# Designing a nanobody against 4a-hydroxytetrahydrobiopterin dehydratase

Target, bacterial 4a-hydroxytetrahydrobiopterin dehydratase: MPQIPGWNIIEVDGIEQLTCSFAFKDYLSALNFVNQVANLAEEEDHHPEILLEWGKVTVSWWSHKIKGLHKNDLIAAAKTDSLFSE

Starting nanobody, numbered sequentially along its chain: QVQLQESGGGLVQPGGSLRLSCAASGSISGVALAGWYRQAPGKQREPVAISRGGGITNYAEPVKGRFTISRDNAQNKVYLQMNSLKPEDTAVYYCWLLFFDTDPDSWGQGTQVTVSS

Here is the predicted structure of the unmutated complex.
């Protein structure tokens, strides 16, 4: 699985995760993005970790069944990117 | 399975420019991620440039400001414009595409770029 600049691979409790942070002008704009990512997760039945901070959202994808990264996590990352540009 | 063919490599002097092209055998309108990677002899393959969802692009630090990734959906091609080339840019360059609806990724066979006096 190739490295994707902009989406970093991190390890949490022995599990590799694909993570990216997105910046916003305020808390409510960030919260709106969180809701969009949550809706995507429900549509795909594939759920990320989402961290909301003032002006910043961090989204982390991984596949629970394999305790690591799958190509579907890359697809989820790309769909997350598209939500940010809307 | 979409097949990819790189072209545009060659021998160029330091400070020169090259434009790499990646021709896809089918439509690229369904591409989720498009990227250029490179591998120099004895080194690991490394990312160079990525076109992400929503038009977001990222570049490896050594090539920022010198390289530009772009797409032409009408011609089913992805490009890498390389300016101000340096000897350390010498490598085989690979095109990589990830589609939403097909095999998650496809790689080209590579094109050699050599930057030398």
């Amino acid at each position: 699985m190739p490295q994707i600049p902009g989406w970093n691979i991190i390890e949490v409790d022995g599990i590799e995760q694909l993570t990216c942070s997105f910046a916003f002008k305020d808390y409510l704009s960030a919260l709106n993005f969180v809701n969009q990512v949550a809706n995507l997760a429900e549509e795909e039945d594939h759920h990320p970790e989402i961290l909301l901070e003032w002006g910043k959202v961090t989204v982390s994808w991984w596949s629970h069944k394999i305790k690591g990264l799958h190509k579907n996590d890359l697809i989820a990352a790309a769909k997350t990117d598209s939500l940010f540009s809307e | 399975q979409v097949q990819l063919q790189e072209s545009g490599g060659g021998l160029v002097q330091p400070g020169g420019s090259l434009r790499l092209s990646c021709a896809a055998s089918g439509s690229i309108s369904g591409v989720a991620l498009a990227g250029w990677y490179r591998q120099a002899p004895g080194k690991q393959r490394e990312p160079v440039a990525i076109s992400r969802g929503g038009g977001i692009t990222n570049y490896a630090e050594p090539v920022k400001g010198r390289f530009t990734i772009s797409r032409d959906n009408a011609q089913n091609k992805v490009y890498l414009q390389m300016n101000s080339l340096k000897p350390e840019d010498t490598a085989v360059y690979y095109c990589w595409l990830l589609f939403f609806d097909t095999d998650p990724d496809s790689w080209g066979q590579g094109t050699q770029v050599t930057v030398s006096s």

All structures and binding effects here are computed predictions, not laboratory measurements.

## Round 1

Q: The starting nanobody is our first reference. Its A32, in CDR1, grazes target A78. What does the replacement A32N do?

A: Computed binding goes down sharply, and no reliable binding position emerges. The larger, polar asparagine may not fit so close to the target helix.

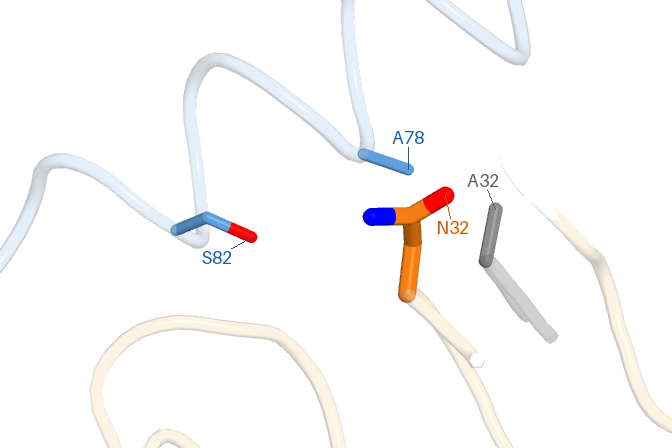
A32N near target A78 and S82, with the old side chain gray, the new one orange and target residues blue. Dashes in these pictures mark polar contacts in a single prediction; some don't hold up in repeat predictions, and the text doesn't count them.

## Round 2

Q: P104, in CDR3, lightly touches target K71. What happens with P104R?

A: Computed binding stays about level, so the reference stands. Arginine finds no lasting partner on the target and probably points into solvent.

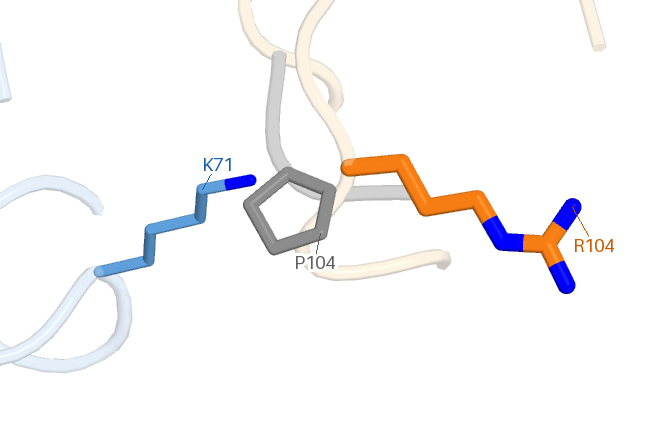
P104R beside target K71.

## Round 3

Q: R52, in CDR2, lies against target G6 and W7 and forms a salt bridge with D81. F100, in CDR3, rests on target K79. How does R52L/F100I fare?

A: Computed binding goes down. The nanobody shifts, with L52 meeting target A78 and K79 and the I100 backbone hydrogen bonding to target K71. Losing the salt bridge is a plausible cause, though either replacement could contribute.

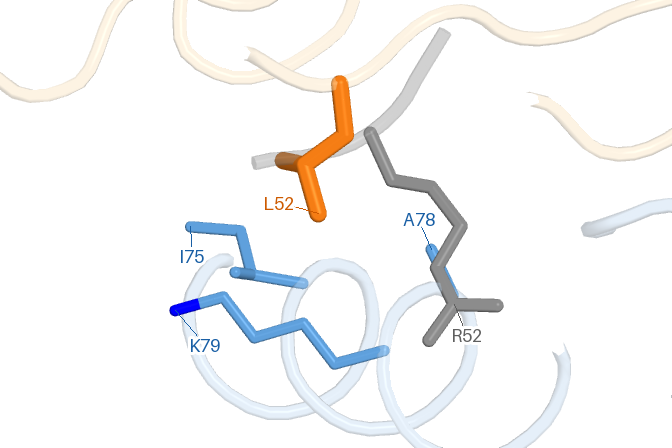
R52L with target I75, A78 and K79, the old binder overlaid on the new pose.

## Round 4

Q: D105, in CDR3, forms a salt bridge with target K71. What follows from D105K?

A: A large drop in computed binding follows. The new lysine holds no stable contact, and it probably faces repulsion from target K71 where aspartate was attracted.

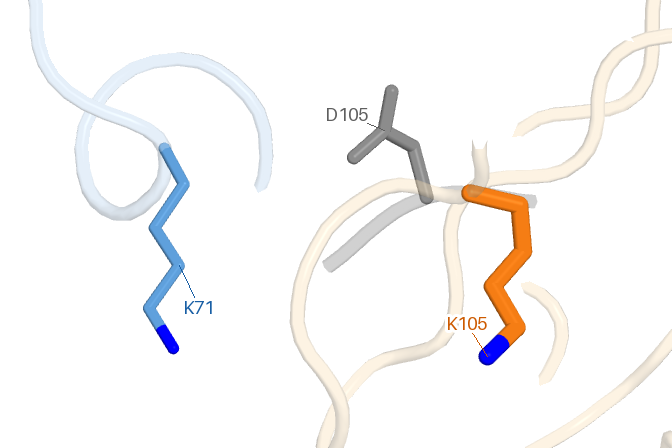
D105K beside target K71.

## Round 5

Q: I56, in CDR2, touches target D81, while L98, in CDR3, sits against target L74 and I75. What about I56L/L98W?

A: Computed binding falls steeply, leaving no dependable model of the complex. Tryptophan may be too bulky against this helix, but its effect cannot be separated from that of I56L.

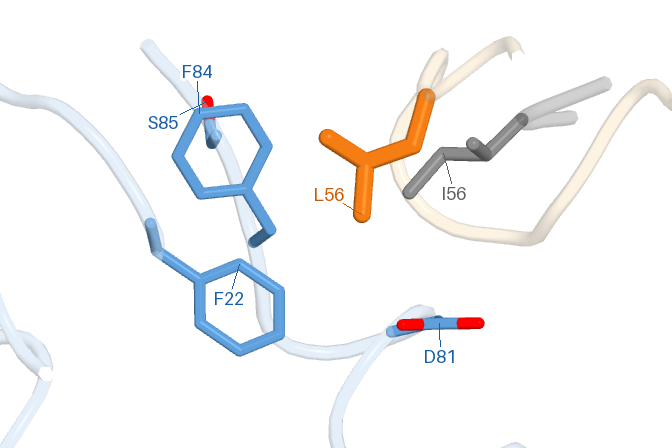
I56L near target F22, D81, F84 and S85.

## Round 6

Q: G53, in CDR2, skims target A78, D81 and S82, and binder D105 pairs with target K71. Where does G53L/D105W lead?

A: Computed binding is essentially unchanged, and the reference stays. L53 settles against target A78 and S82, and W105 against target M1 and L74. This new packing may offset the lost salt bridge.

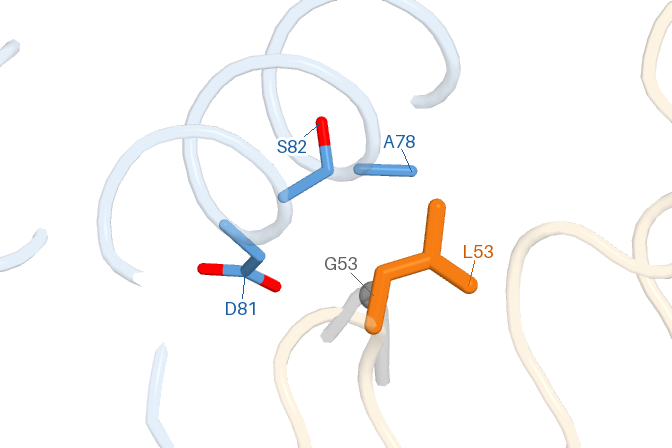
G53L with target A78, D81 and S82.

## Round 7

Q: Binder A32 and P104 make glancing contact with target A78 and K71, respectively. What does A32W/P104T bring?

A: Computed binding goes far down, with no convincing placement of the nanobody. Together with A32N, this suggests limited room at position 32, although P104T may share the blame.

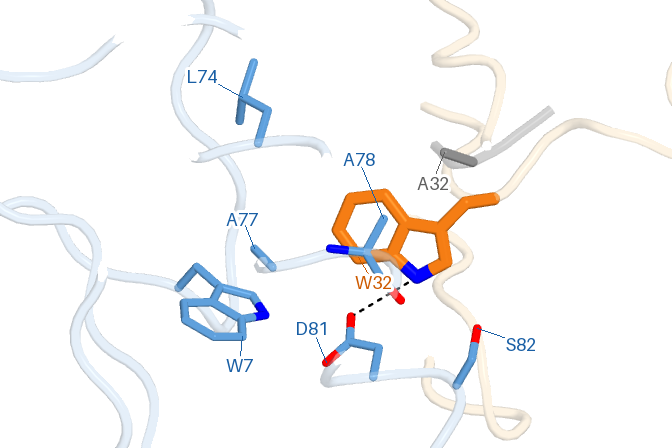
A32W among target W7, L74, A77, A78, D81 and S82.

## Round 8

Q: I50, in CDR2, covers target I4 and P5, and binder F100 leans on target K79. How does I50F/F100Y compare with the reference?

A: The pair sends computed binding sharply down, and the complex cannot be modelled reliably. A ring at position 50 might crowd the target's N-terminal loop, but this round alone cannot tell the replacements apart.

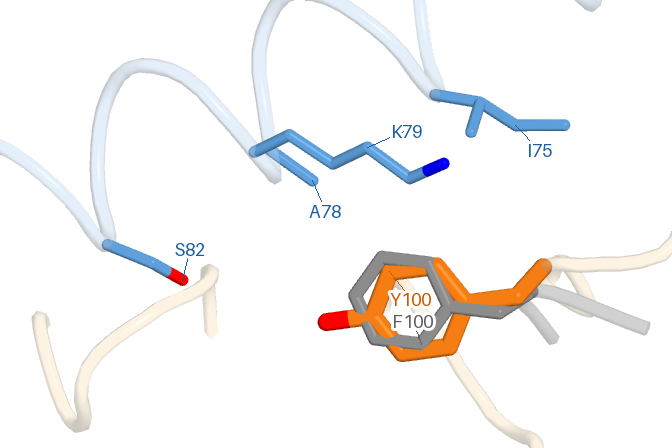
F100Y near target I75, A78, K79 and S82.

## Round 9

Q: Binder I56 lies against target D81, and binder P104 brushes target K71. What is the effect of I56G/P104S?

A: Computed binding drops heavily, and no clear binding arrangement remains. Glycine removes a packing side chain, and both replacements could make their loops more flexible.

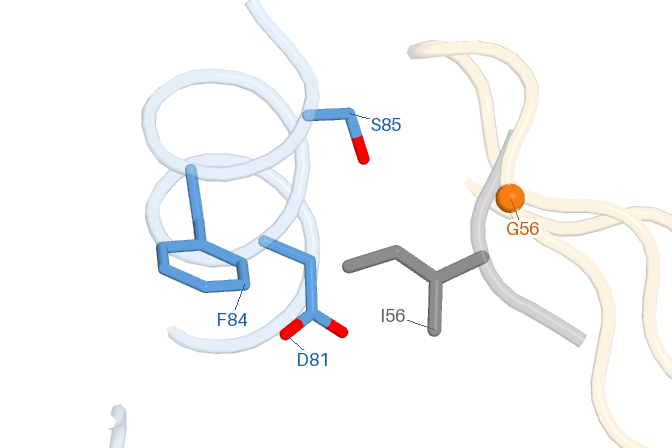
I56G near target D81, F84 and S85.

## Round 10

Q: N58, in CDR2, touches target P5, while T102, in CDR3, has no regular partner. What does N58S/T102D do?

A: Computed binding goes up, and this becomes the reference. S58 still touches target P5, and D102 just reaches target K71. Backbone hydrogen bonds appear from binder G54 to target S82 and from binder D101 to target K71. Extra negative charge near that lysine may help, as may a smaller residue at 58; neither is tested alone.

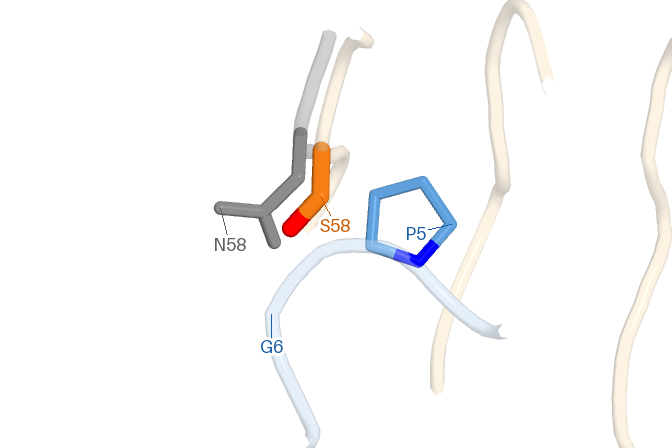
N58S beside target P5 and G6.

## Round 11

Q: L33, in CDR1, nestles against target I4 and A78, while binder P104 now lacks a consistent contact. How does L33I/P104D turn out?

A: Computed binding goes down a long way. I33 keeps the same partners and D104 finds none. Target K71 loses its hydrogen bond to binder D101 but regains a salt bridge with binder D105. These contacts do not readily explain so large a fall.

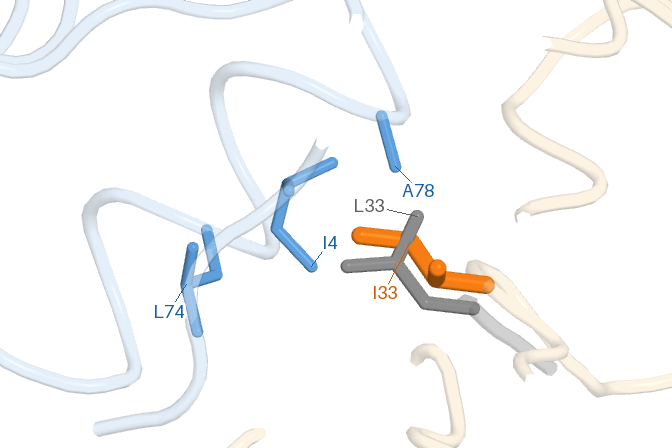
L33I with target I4, L74 and A78.

## Round 12

Q: In CDR3, F100 now rests on target I75 and K79, and the D103 backbone hydrogen bonds to target K71. What comes of F100Y/D103E?

A: Computed binding rises, and both replacements join the reference. Their contacts are unchanged, leaving the cause unclear. Since tyrosine is tolerated here, I50F looks the likelier problem in round 8.

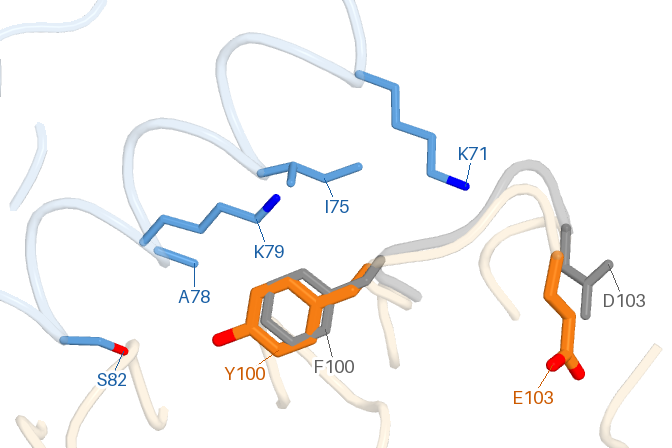
F100Y/D103E with target K71, I75, A78, K79 and S82.

## Round 13

Q: Binder R52 still meets target G6 and W7 and pairs with D81. What does R52I do by itself?

A: It takes computed binding far down. The nanobody repositions, I52 moves onto target A78 and K79, and binder G54 loses its hydrogen bonds to target S82 and S85. As in round 3, arginine's reach and charge appear to anchor the nanobody in a way a shorter hydrophobic residue cannot.

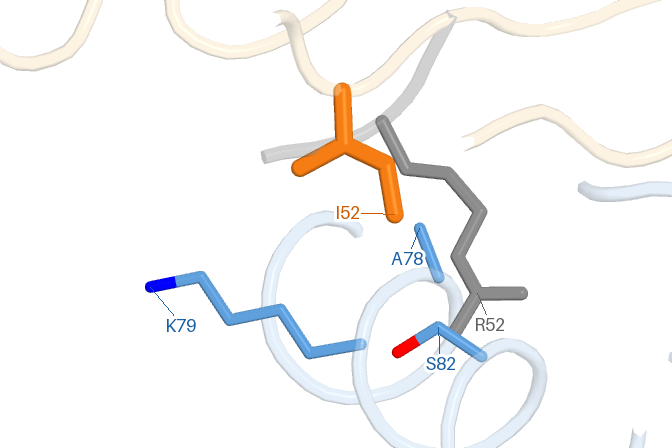
R52I with target A78, K79 and S82, the old binder overlaid on the new pose.

## Round 14

Q: Binder L98 sits against target K71 and L74, and binder D102 grazes that same lysine. What happens with L98D/D102Y?

A: Computed binding plunges, and the nanobody's placement becomes uncertain. Burying aspartate against a leucine is probably costly, and D102Y also removes a negative charge near target K71.

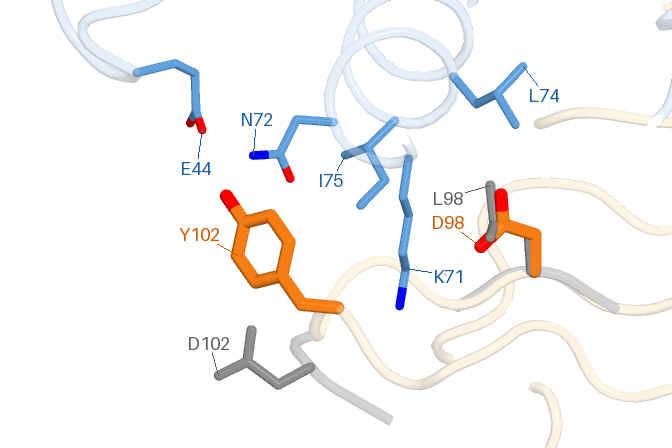
L98D/D102Y overlaid on the earlier pose, near target E44, K71, N72, L74 and I75.

## Round 15

Q: Binder R52 bridges to target D81, and its neighbor G53 skims target A78, D81, S82 and S85. How does R52H/G53Y fare?

A: Computed binding goes down greatly, with no trustworthy complex. Histidine, shorter and mostly neutral, is unlikely to preserve the salt bridge, and tyrosine may crowd the helix.

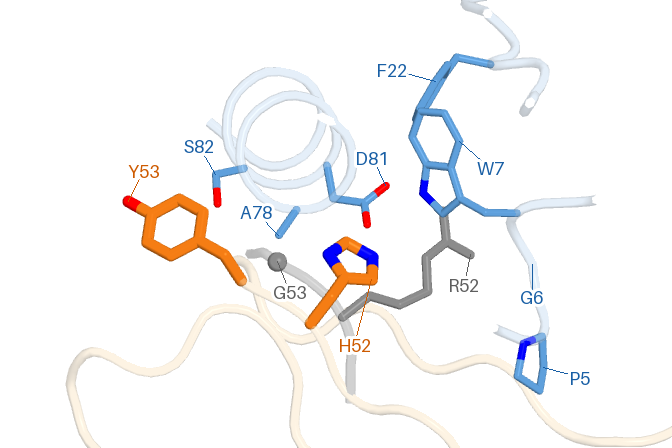
R52H/G53Y overlaid on the earlier pose, near target residues including G6, W7, A78, D81 and S82.

## Round 16

Q: Binder L33 now contacts target I4, L74 and A78. What does L33F change?

A: Computed binding goes up, making this the reference. F33 keeps those partners and reaches target A77, while binder Y100 gains contact with target A78. The ring probably fills this hydrophobic patch more fully than leucine or isoleucine.

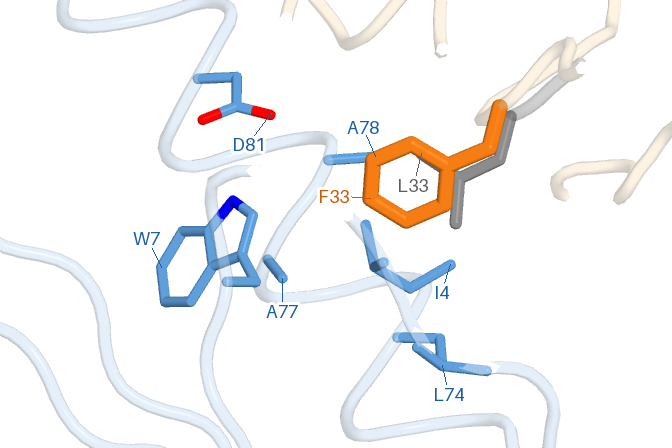
L33F among target I4, W7, L74, A77, A78 and D81.

## What the target wants from a binder

The best design carries L33F/N58S/F100Y/T102D/D103E, and its computed binding is far above that of the starting nanobody.

Final sequence: QVQLQESGGGLVQPGGSLRLSCAASGSISGVAFAGWYRQAPGKQREPVAISRGGGITSYAEPVKGRFTISRDNAQNKVYLQMNSLKPEDTAVYYCWLLFYDDEPDSWGQGTQVTVSS

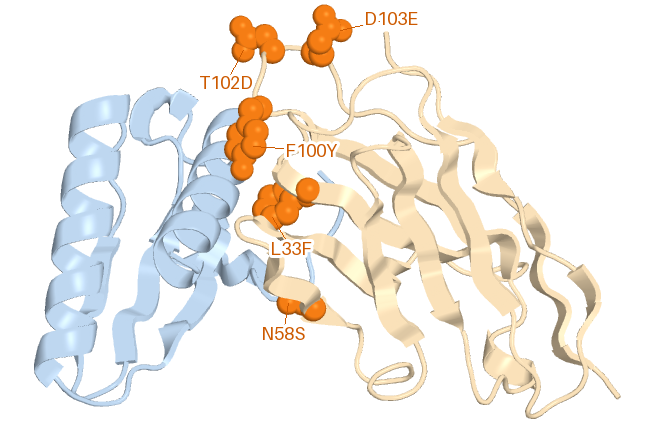
The final complex, with the target pale blue, the binder pale orange and side chains that differ from the start as orange spheres.

The predictions favor hydrophobic cover over the target's N-terminal loop and the helix around L74 and A78. Binder F33 spans both, and its ring is the only gain traced to a single replacement. Binder Y37, P47, I50, S58, W96 and W107 line the loop from P2 to P5, while binder I56, L98 and Y100 lie along the helix.

They also favor arginine at binder position 52, paired with target D81, and an acidic CDR3 around target K71, which hydrogen bonds to the backbone of binder F99, D101 and E103. The backbone of binder G54 holds target S82 and S85.

The clearest things to avoid are removing R52, enlarging A32 and putting lysine at 105. Paired replacements argue more tentatively for keeping medium-sized aliphatic side chains at binder positions 50, 56 and 98.